The target was a DUF4276 family protein with this sequence: MADRDYKRDAVRILFILNAGKSENKSPELSAQFPFVFRGEKRLQAMDFWVRNPDYLALELIDQFRSSGDSAKLDHAKAIYADSEPSLRTIPMLRKHFGAYEPLDTALAILECRALVRPQRVKTAVGSAHYFHLPELAPKFCERIAGEFPLLGWYRQRAALVAEVAGTRSGNELKDKQHARREYHDTRDDHHIPTITDWVKAELEKLGQ

The starting design was a 63-residue minibinder: MDKEDKEAVAFAQKLARKAEKGNKNDEEDLSIFIELMPKEAVREVLKSAKNKKVRKILKDELS

A model of the two together, with the target as the first chain:
């Protein structure tokens, strides 16, 4: 049970790191790790949207309303298309507590396989987390995603989530996600509320 | 095994057959992919693998 769950987490996290990576300009690390993903909070927030497609759809609706970009609305509608089969079973990944799953075991799996090298750096205002990626990481993701439909889905979803996250900090993303959870939390059981029906109703209004 | 594990096993069996043809990218992909599978699922892939090199890759993951 736990071993299978952590390895599935590792696959999901690898695709998020790949989608949100930037060129690594570190003089000391860039030869071995040409890419870097910045921010543990940003990783957690992006993972929240991968695991909670109803909240991702809500964020896409918000971005459509603020920008008029019809592609955002199209993406939100696509989340509920019949072609998204494993997303319909993802509610079992929502735990009774906490919006953000601990990622340390998943990251350790990736680190042991040399797919990521985490680095924590002290800064004037706290600590910064960097996740350095070797060239192997994106190469593996691209080669395997083209041949395994589930991994192709992870590639596509992680890419959408990276676009939705944009340039916002991990703190900004988590603040938005918390506000959405609190707005829809009408139960005293501390679960992350499922908002699928509400989002579908909003999509119907917008499609008219 | 659940449905996702069965799909992963089927895909790893496909990677194993491709790796038997000697392509190094396929061998590397097999090695990485099985490390991201439960050991129970890796044992299932091993049952159908016949090539000596591919069997070594699978056994190394299980050891």
């Amino acid at each position: 049970m736990a071993d299978r769950d952590y390895k599935r987490d590792a696959v999901r996290i690898l695709f998020i790191l790949n989608a949100g990576k930037s060129e690594n300009k570190s003089p000391e690390l860039s030869a071995q790790f040409p890419f870097v993903f910045r921010g543990e909070k940003r990783l957690q927030a992006m993972d929240f949207w991968v695991r909670n497609p109803d909240y991702l759809a809500l964020e896409l609706i918000d971005q459509f309303r603020s920008s008029g970009d019809s592609a955002k609305l199209d993406h939100a509608k696509a989340i509920y298309a019949d072609s998204e089969p494993s997303l319909r079973t993802i509610p079992m990944l929502r735990k009774h507590f906490g919006a953000y799953e601990p990622l340390d075991t998943a990251l350790a799996i990736l680190e042991c396989r040399a797919l990521v090298r985490p680095q924590r750096v002290k800064t004037a205002v706290g600590s910064a987390h960097y996740f350095h990626l070797p060239e192997l990481a994106p190469k593996f993701c691209e080669r395997i995603a083209g041949e395994f439909p589930l991994l192709g889905w992870y590639r596509q979803r992680a890419a959408l989530v990276a676009e939705v996250a944009g340039t916002r900090s991990g703190n900004e993303l988590k603040d938005k996600q918390h506000a959405r959870r609190e707005y829809h939390d009408t139960r005293d059981d501390h679960h992350i509320p499922t908002i699928t029906d509400w989002v579908k109703a909003e999509l119907e209004k917008l499609g008219q | 095994m659940d449905k996702e594990d069965k799909e992963a096993v089927a895909f790893a069996q496909k990677l194993a057959r491709k790796a038997e043809k000697g392509n190094k990218n396929d061998e590397e992909d097999l090695s990485i992919f099985i490390e991201l599978m439960p050991k129970e699922a890796v044992r299932e892939v091993l049952k159908s693998a016949k090539n000596k090199k591919v069997r070594k890759i699978l056994k190394d993951e299980l050891s």

All structures and effects on binding described here were computed, and none was measured in an experiment.

## Trial 1: N25D

Here N25D kept predicted binding steady. Asn25, on the binder's second helix, rested against the target's Arg143. Aspartate did the same, but its negative charge produced no salt bridge, which may be why little changed. Asn25 stayed.

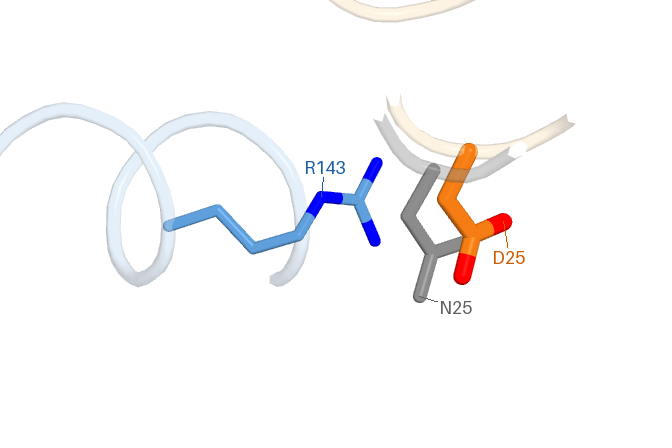
N25D beside target Arg143, with the old side chain in gray, the new one in orange and the target in blue. In every panel, a dashed line is a polar contact in that particular model; the text goes by what most predictions agree on, which may be fewer bonds.

## Trial 2: E35T

The E35T mutant was classed as affinity-enhancing in the prediction. On helix 2, Glu35 had formed a salt bridge with target Arg113 and a backbone hydrogen bond to target Lys7. Threonine gave up both but still lay against Arg113, while binder Ile32 gained contact with target Leu115. The shorter side chain may have let nearby hydrophobic surfaces fit more closely. This became the best design so far.

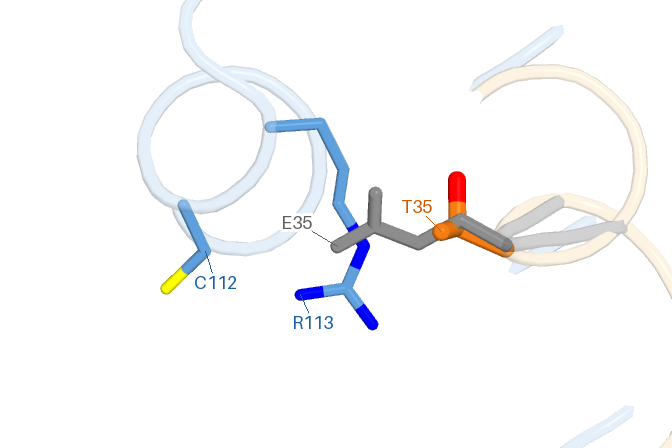
E35T with target Cys112 and Arg113.

## Trial 3: D5H

The D5H mutation severely compromised predicted affinity. Asp5, on helix 1, had formed salt bridges with the target's Arg4 and Arg8. Histidine found no stable contact, and binder Asp2 also lost its bridge to Arg8. A mostly neutral ring was probably a poor substitute for a carboxylate beside these positive charges, and Asp5 was kept.

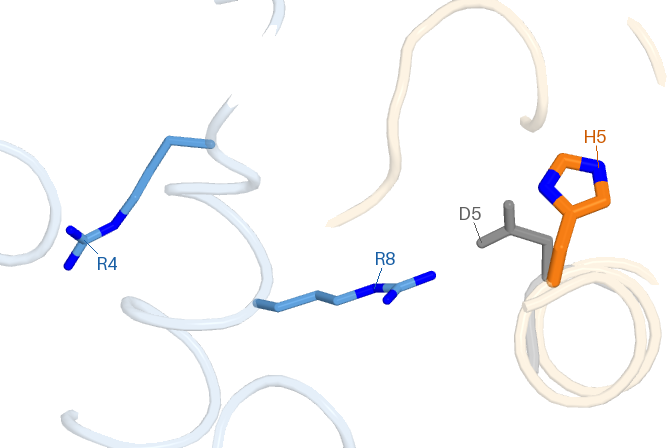
D5H with target Arg4 and Arg8.

## Trial 4: F11V/E28F

For F11V/E28F, the computed call was worse. On helix 1, Phe11 had touched target Ile144, Glu147 and Phe148, and the smaller valine no longer reached Ile144. On helix 2, Phe28 kept the contact Glu28 had made with target Leu136 but could not replace its salt bridge to target Arg143. Binder Ile32 also came away from Leu136. Either mutation could have been responsible, and both were dropped.

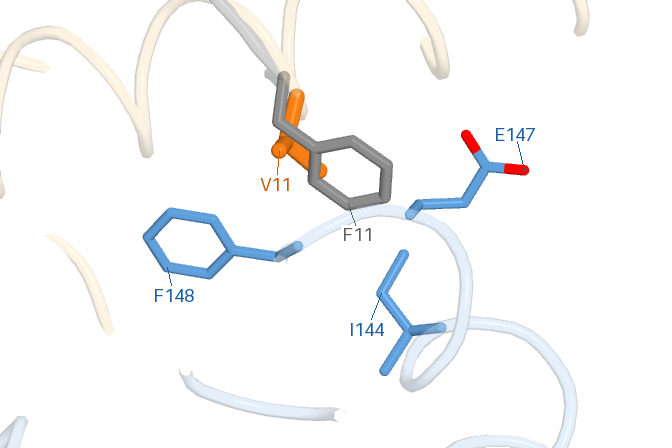
F11V with target Ile144, Glu147 and Phe148.

## Trial 5: F33L

Here F33L left modelled binding about the same. Phe33, on helix 2, had nestled among target Phe140, Ile144, Phe148 and Leu151. Leucine touched only Phe140, and binder Lys18 lost its salt bridge to target Glu147. The contacts do not explain why these losses cost so little. Phe33 remained.

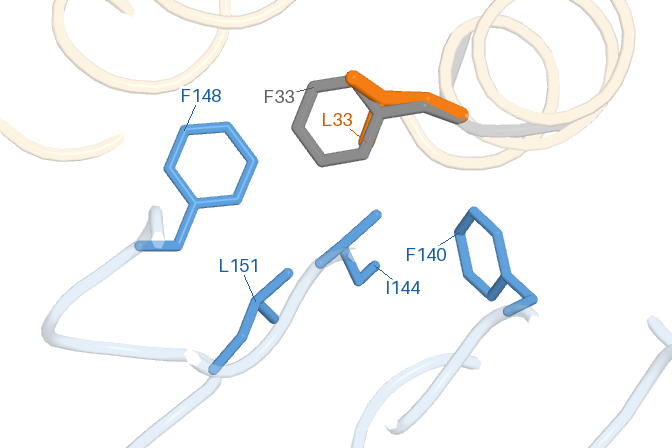
F33L with target Phe140, Ile144, Phe148 and Leu151.

## Trial 6: L36V

The prediction classed L36V as strongly affinity-reducing. Leu36, at the end of helix 2, had sat against target Val11 and Phe140. The valine variant could not be placed reliably on the target, so its contacts are unknown. Valine is shorter and less favorable in a helix, and either property might have mattered. It was discarded.

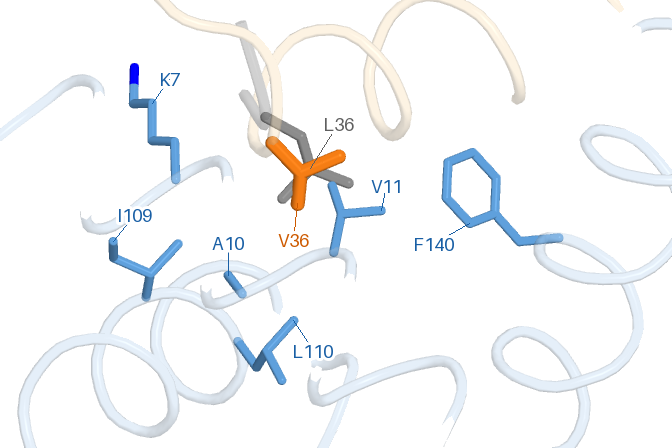
L36V amid target Lys7, Ala10, Val11, Ile109, Leu110 and Phe140.

## Trial 7: P38D

The P38D mutation weakened predicted affinity for the target. Pro38, in the loop after helix 2, had leaned on target Arg4. Aspartate kept that contact and added a salt bridge, but binder Glu40 lost its own bridge to Arg4, and binder Ile32 parted from target Leu115. The new charge pair seems to have merely replaced another while costing some packing. Pro38 stayed.

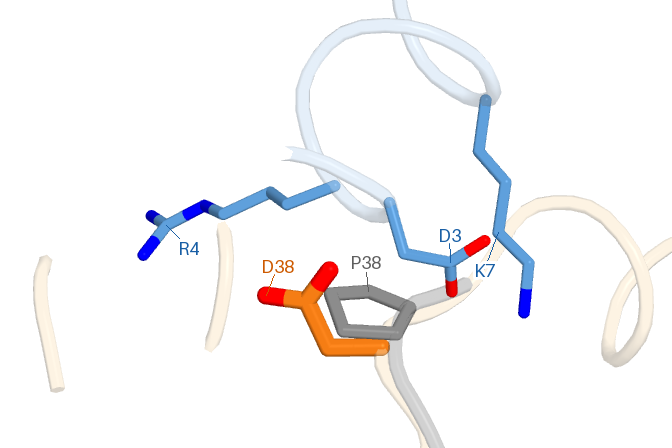
P38D with target Asp3, Arg4 and Lys7.

## Trial 8: F33A

The call on F33A was worse predicted binding. Like leucine before it, alanine kept only target Phe140 from the hydrophobic cluster around binder Phe33. The binder's Phe11 picked up target Leu151, while its Glu28 lost the bridge to target Arg143. Since leucine was tolerated, position 33 probably needed nonpolar bulk more than an aromatic ring. Alanine was rejected.

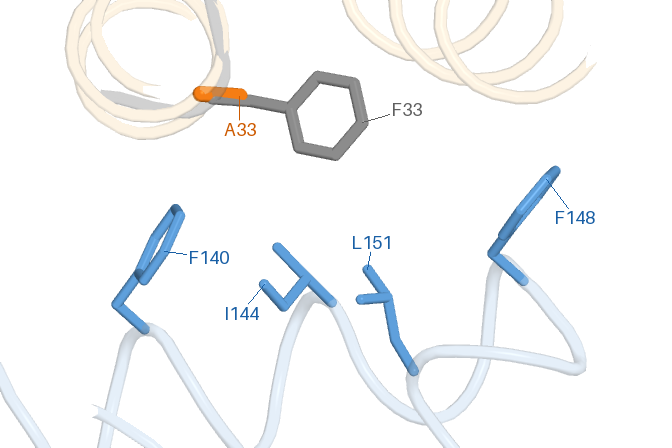
F33A with target Phe140, Ile144, Phe148 and Leu151.

## Trial 9: K18R

Here K18R raised predicted binding. Lysine and arginine at this helix 1 position both formed a salt bridge with target Glu147, so the contacts alone do not explain the gain. Arginine's broad guanidinium group may have met the carboxylate with better geometry. K18R joined E35T in the best design so far.

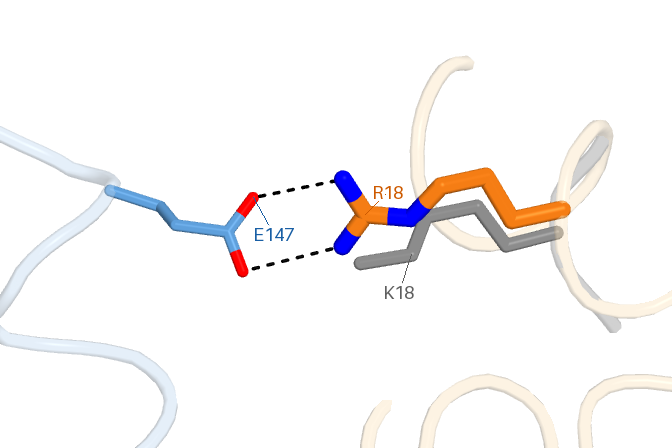
K18R with target Glu147.

## Trial 10: F11A

The F11A mutant was computed to be affinity-reducing. Alanine still touched target Glu147 and Phe148 but, like valine earlier, fell short of Ile144. With no second mutation involved, this was cleaner evidence that the reach of the binder's Phe11 ring mattered. The ring was retained.

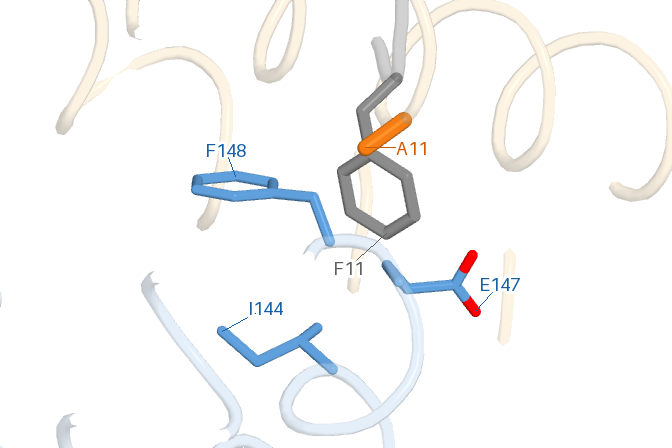
F11A with target Ile144, Glu147 and Phe148.

## Trial 11: F11G

The F11G mutation compromised expected affinity. Without a side chain, position 11 lost target Ile144 and Glu147 and only grazed Phe148. Glycine may also have loosened helix 1, although lost packing is the explanation that fits every smaller residue tried here. Phe11 stayed again.

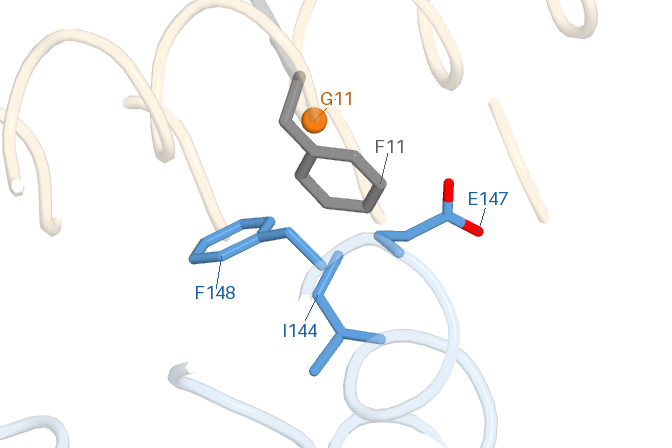
F11G with target Ile144, Glu147 and Phe148.

## Trial 12: D29Y/T35Y

For D29Y/T35Y, the prediction was no real difference. On helix 2, Asp29 had touched target Phe140 and Ile144 and formed a salt bridge with Arg143. Tyr29 lost the bridge and lay across target Leu136, Lys139, Phe140 and Arg143. Binder Tyr35 reached beyond target Arg113 to Ile109 and Cys112, and regained the backbone hydrogen bond to target Lys7.

Farther off, binder Asp2 switched from target Arg8 to Arg4, and binder Asp5 lost its bridge to Arg8. Added packing may have offset lost charge pairing, but the effects of the two tyrosines could not be separated. Neither was kept.

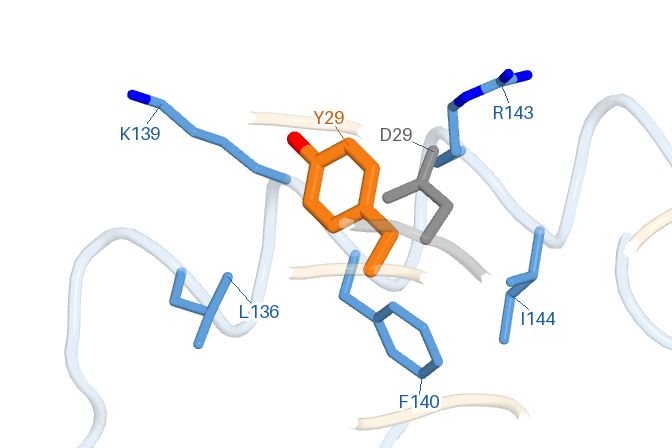
D29Y with target Leu136, Lys139, Phe140, Arg143 and Ile144.

## Trial 13: E7M/N25K

Here E7M/N25K lowered modelled binding. On helix 1, methionine touched target Phe148 just as Glu7 had. On helix 2, lysine lost the hold Asn25 had on target Arg143. Repulsion between the positive charges is plausible, but neither mutation was tested alone, and both were set aside.

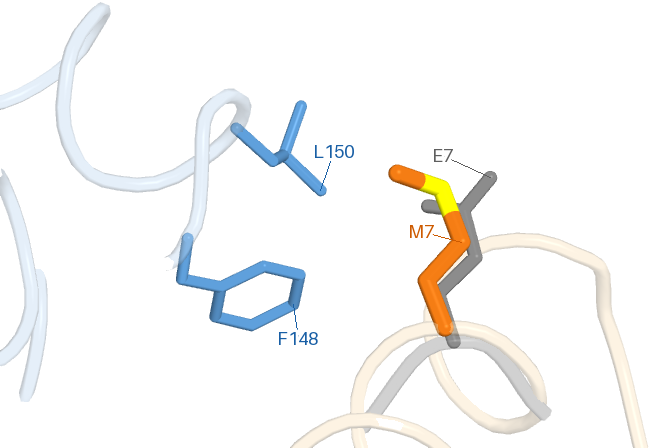
E7M with target Phe148 and Leu150.

## Trial 14: D29L

D29L was predicted to be strongly affinity-reducing. Leucine still met target Phe140 and Arg143 but lost Ile144 and the salt bridge. The binder's Asn25 contact and Glu28 bridge with Arg143 also disappeared, and binder Arg18 ended up near that same positive residue. Asp29 thus appeared to organize a polar network. The earlier tyrosine pair may have made up for its absence with broader packing, which leucine alone did not supply. Asp29 was kept.

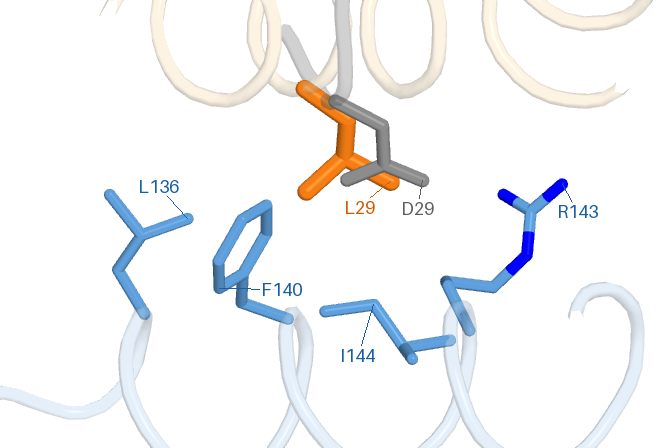
D29L with target Leu136, Phe140, Arg143 and Ile144.

## Trial 15: R18E/L36G

The R18E/L36G mutations sharply cut predicted affinity. No trustworthy bound arrangement emerged, so only the old contacts offer clues. Glutamate put a negative charge where binder Arg18 had paired with target Glu147, and glycine removed the side chain that had met target Val11 and Phe140. Either could have done the damage, and neither was carried forward.

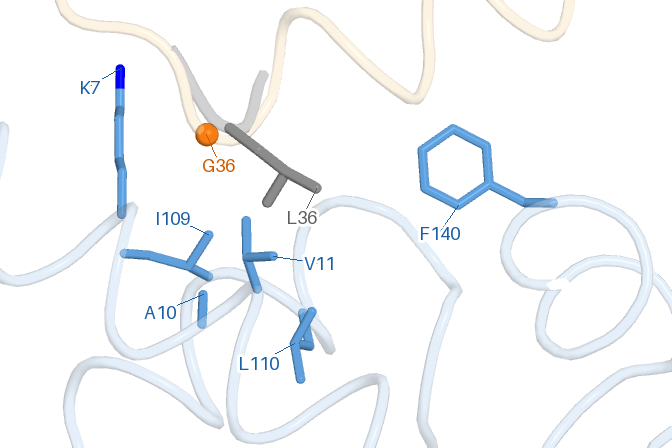
L36G, laid onto the earlier design's pose, with target Lys7, Ala10, Val11, Ile109, Leu110 and Phe140.

## Trial 16: D2Y

The computed verdict on D2Y was worse. Asp2, in the binder's opening loop, had formed a salt bridge with target Arg8. Tyrosine rested against target Arg4 instead, which apparently did not repay the lost charge pair. Asp2 remained.

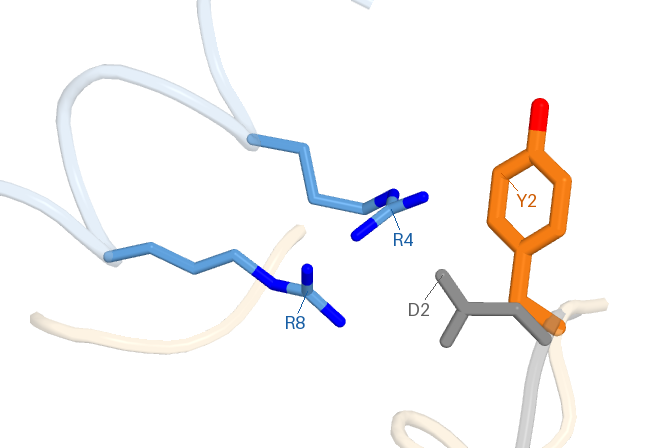
D2Y with target Arg4 and Arg8.

## Trial 17: A8M/L36F

Here A8M/L36F raised predicted binding by a large margin. On helix 1, Ala8 had only brushed target Phe148, whereas methionine settled against it. Binder Phe36 kept leucine's contacts with target Val11 and Phe140 and extended to Ala10, Leu14 and Leu110.

Elsewhere, binder Ser31 gained a hydrogen bond to target Arg113, binder Phe33 gained contact with target Ile144, and binder Glu61 moved its salt bridge from target Arg113 to Lys7. Fuller hydrophobic packing probably drove the gain, though each mutation's share is unknown. Both were kept.

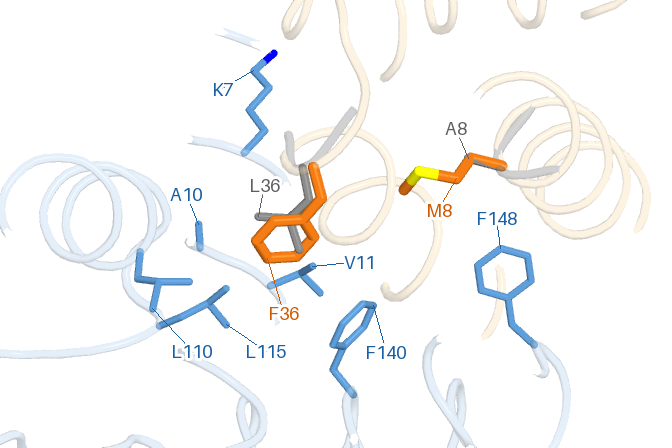
A8M/L36F with target Lys7, Ala10, Val11, Leu110, Leu115, Phe140 and Phe148.

## What the target wants from a binder

The best design overall carried A8M/K18R/E35T/L36F. It had a confidently modelled interface and was predicted to bind far better than the start.

Its sequence was: MDKEDKEMVAFAQKLARRAEKGNKNDEEDLSIFITFMPKEAVREVLKSAKNKKVRKILKDELS

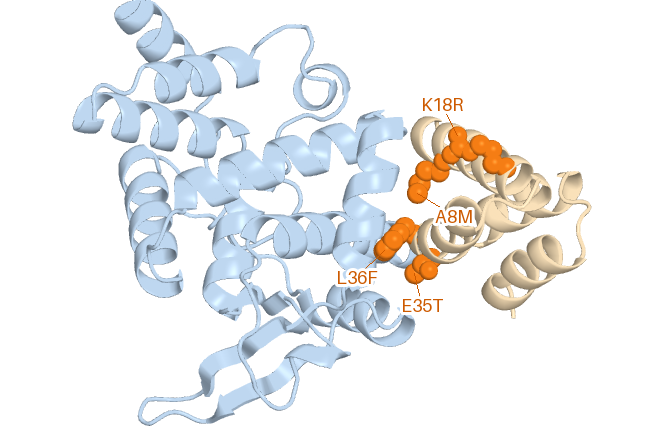
The final complex, with the target in pale blue, the binder in pale orange and the side chains that differ from the start as orange spheres.

The predictions favor large nonpolar side chains facing the target's Val11, Phe140, Ile144 and Phe148. On the binder, that means phenylalanine at 11, phenylalanine or leucine at 33, and Phe36 together with Met8. At position 35, beside target Arg113, they prefer threonine to glutamate.

Around this core, they favor complementary charges: binder Asp2 and Asp5 near target Arg4 and Arg8, binder Asp29 against target Arg143, and arginine over lysine at binder position 18, opposite target Glu147. They argue against small side chains at 11, 33 or 36, and against giving up any of those aspartates without compensation. Extra negative charge at 25 or 38 brought no predicted benefit, so a new contact is best weighed against those it displaces.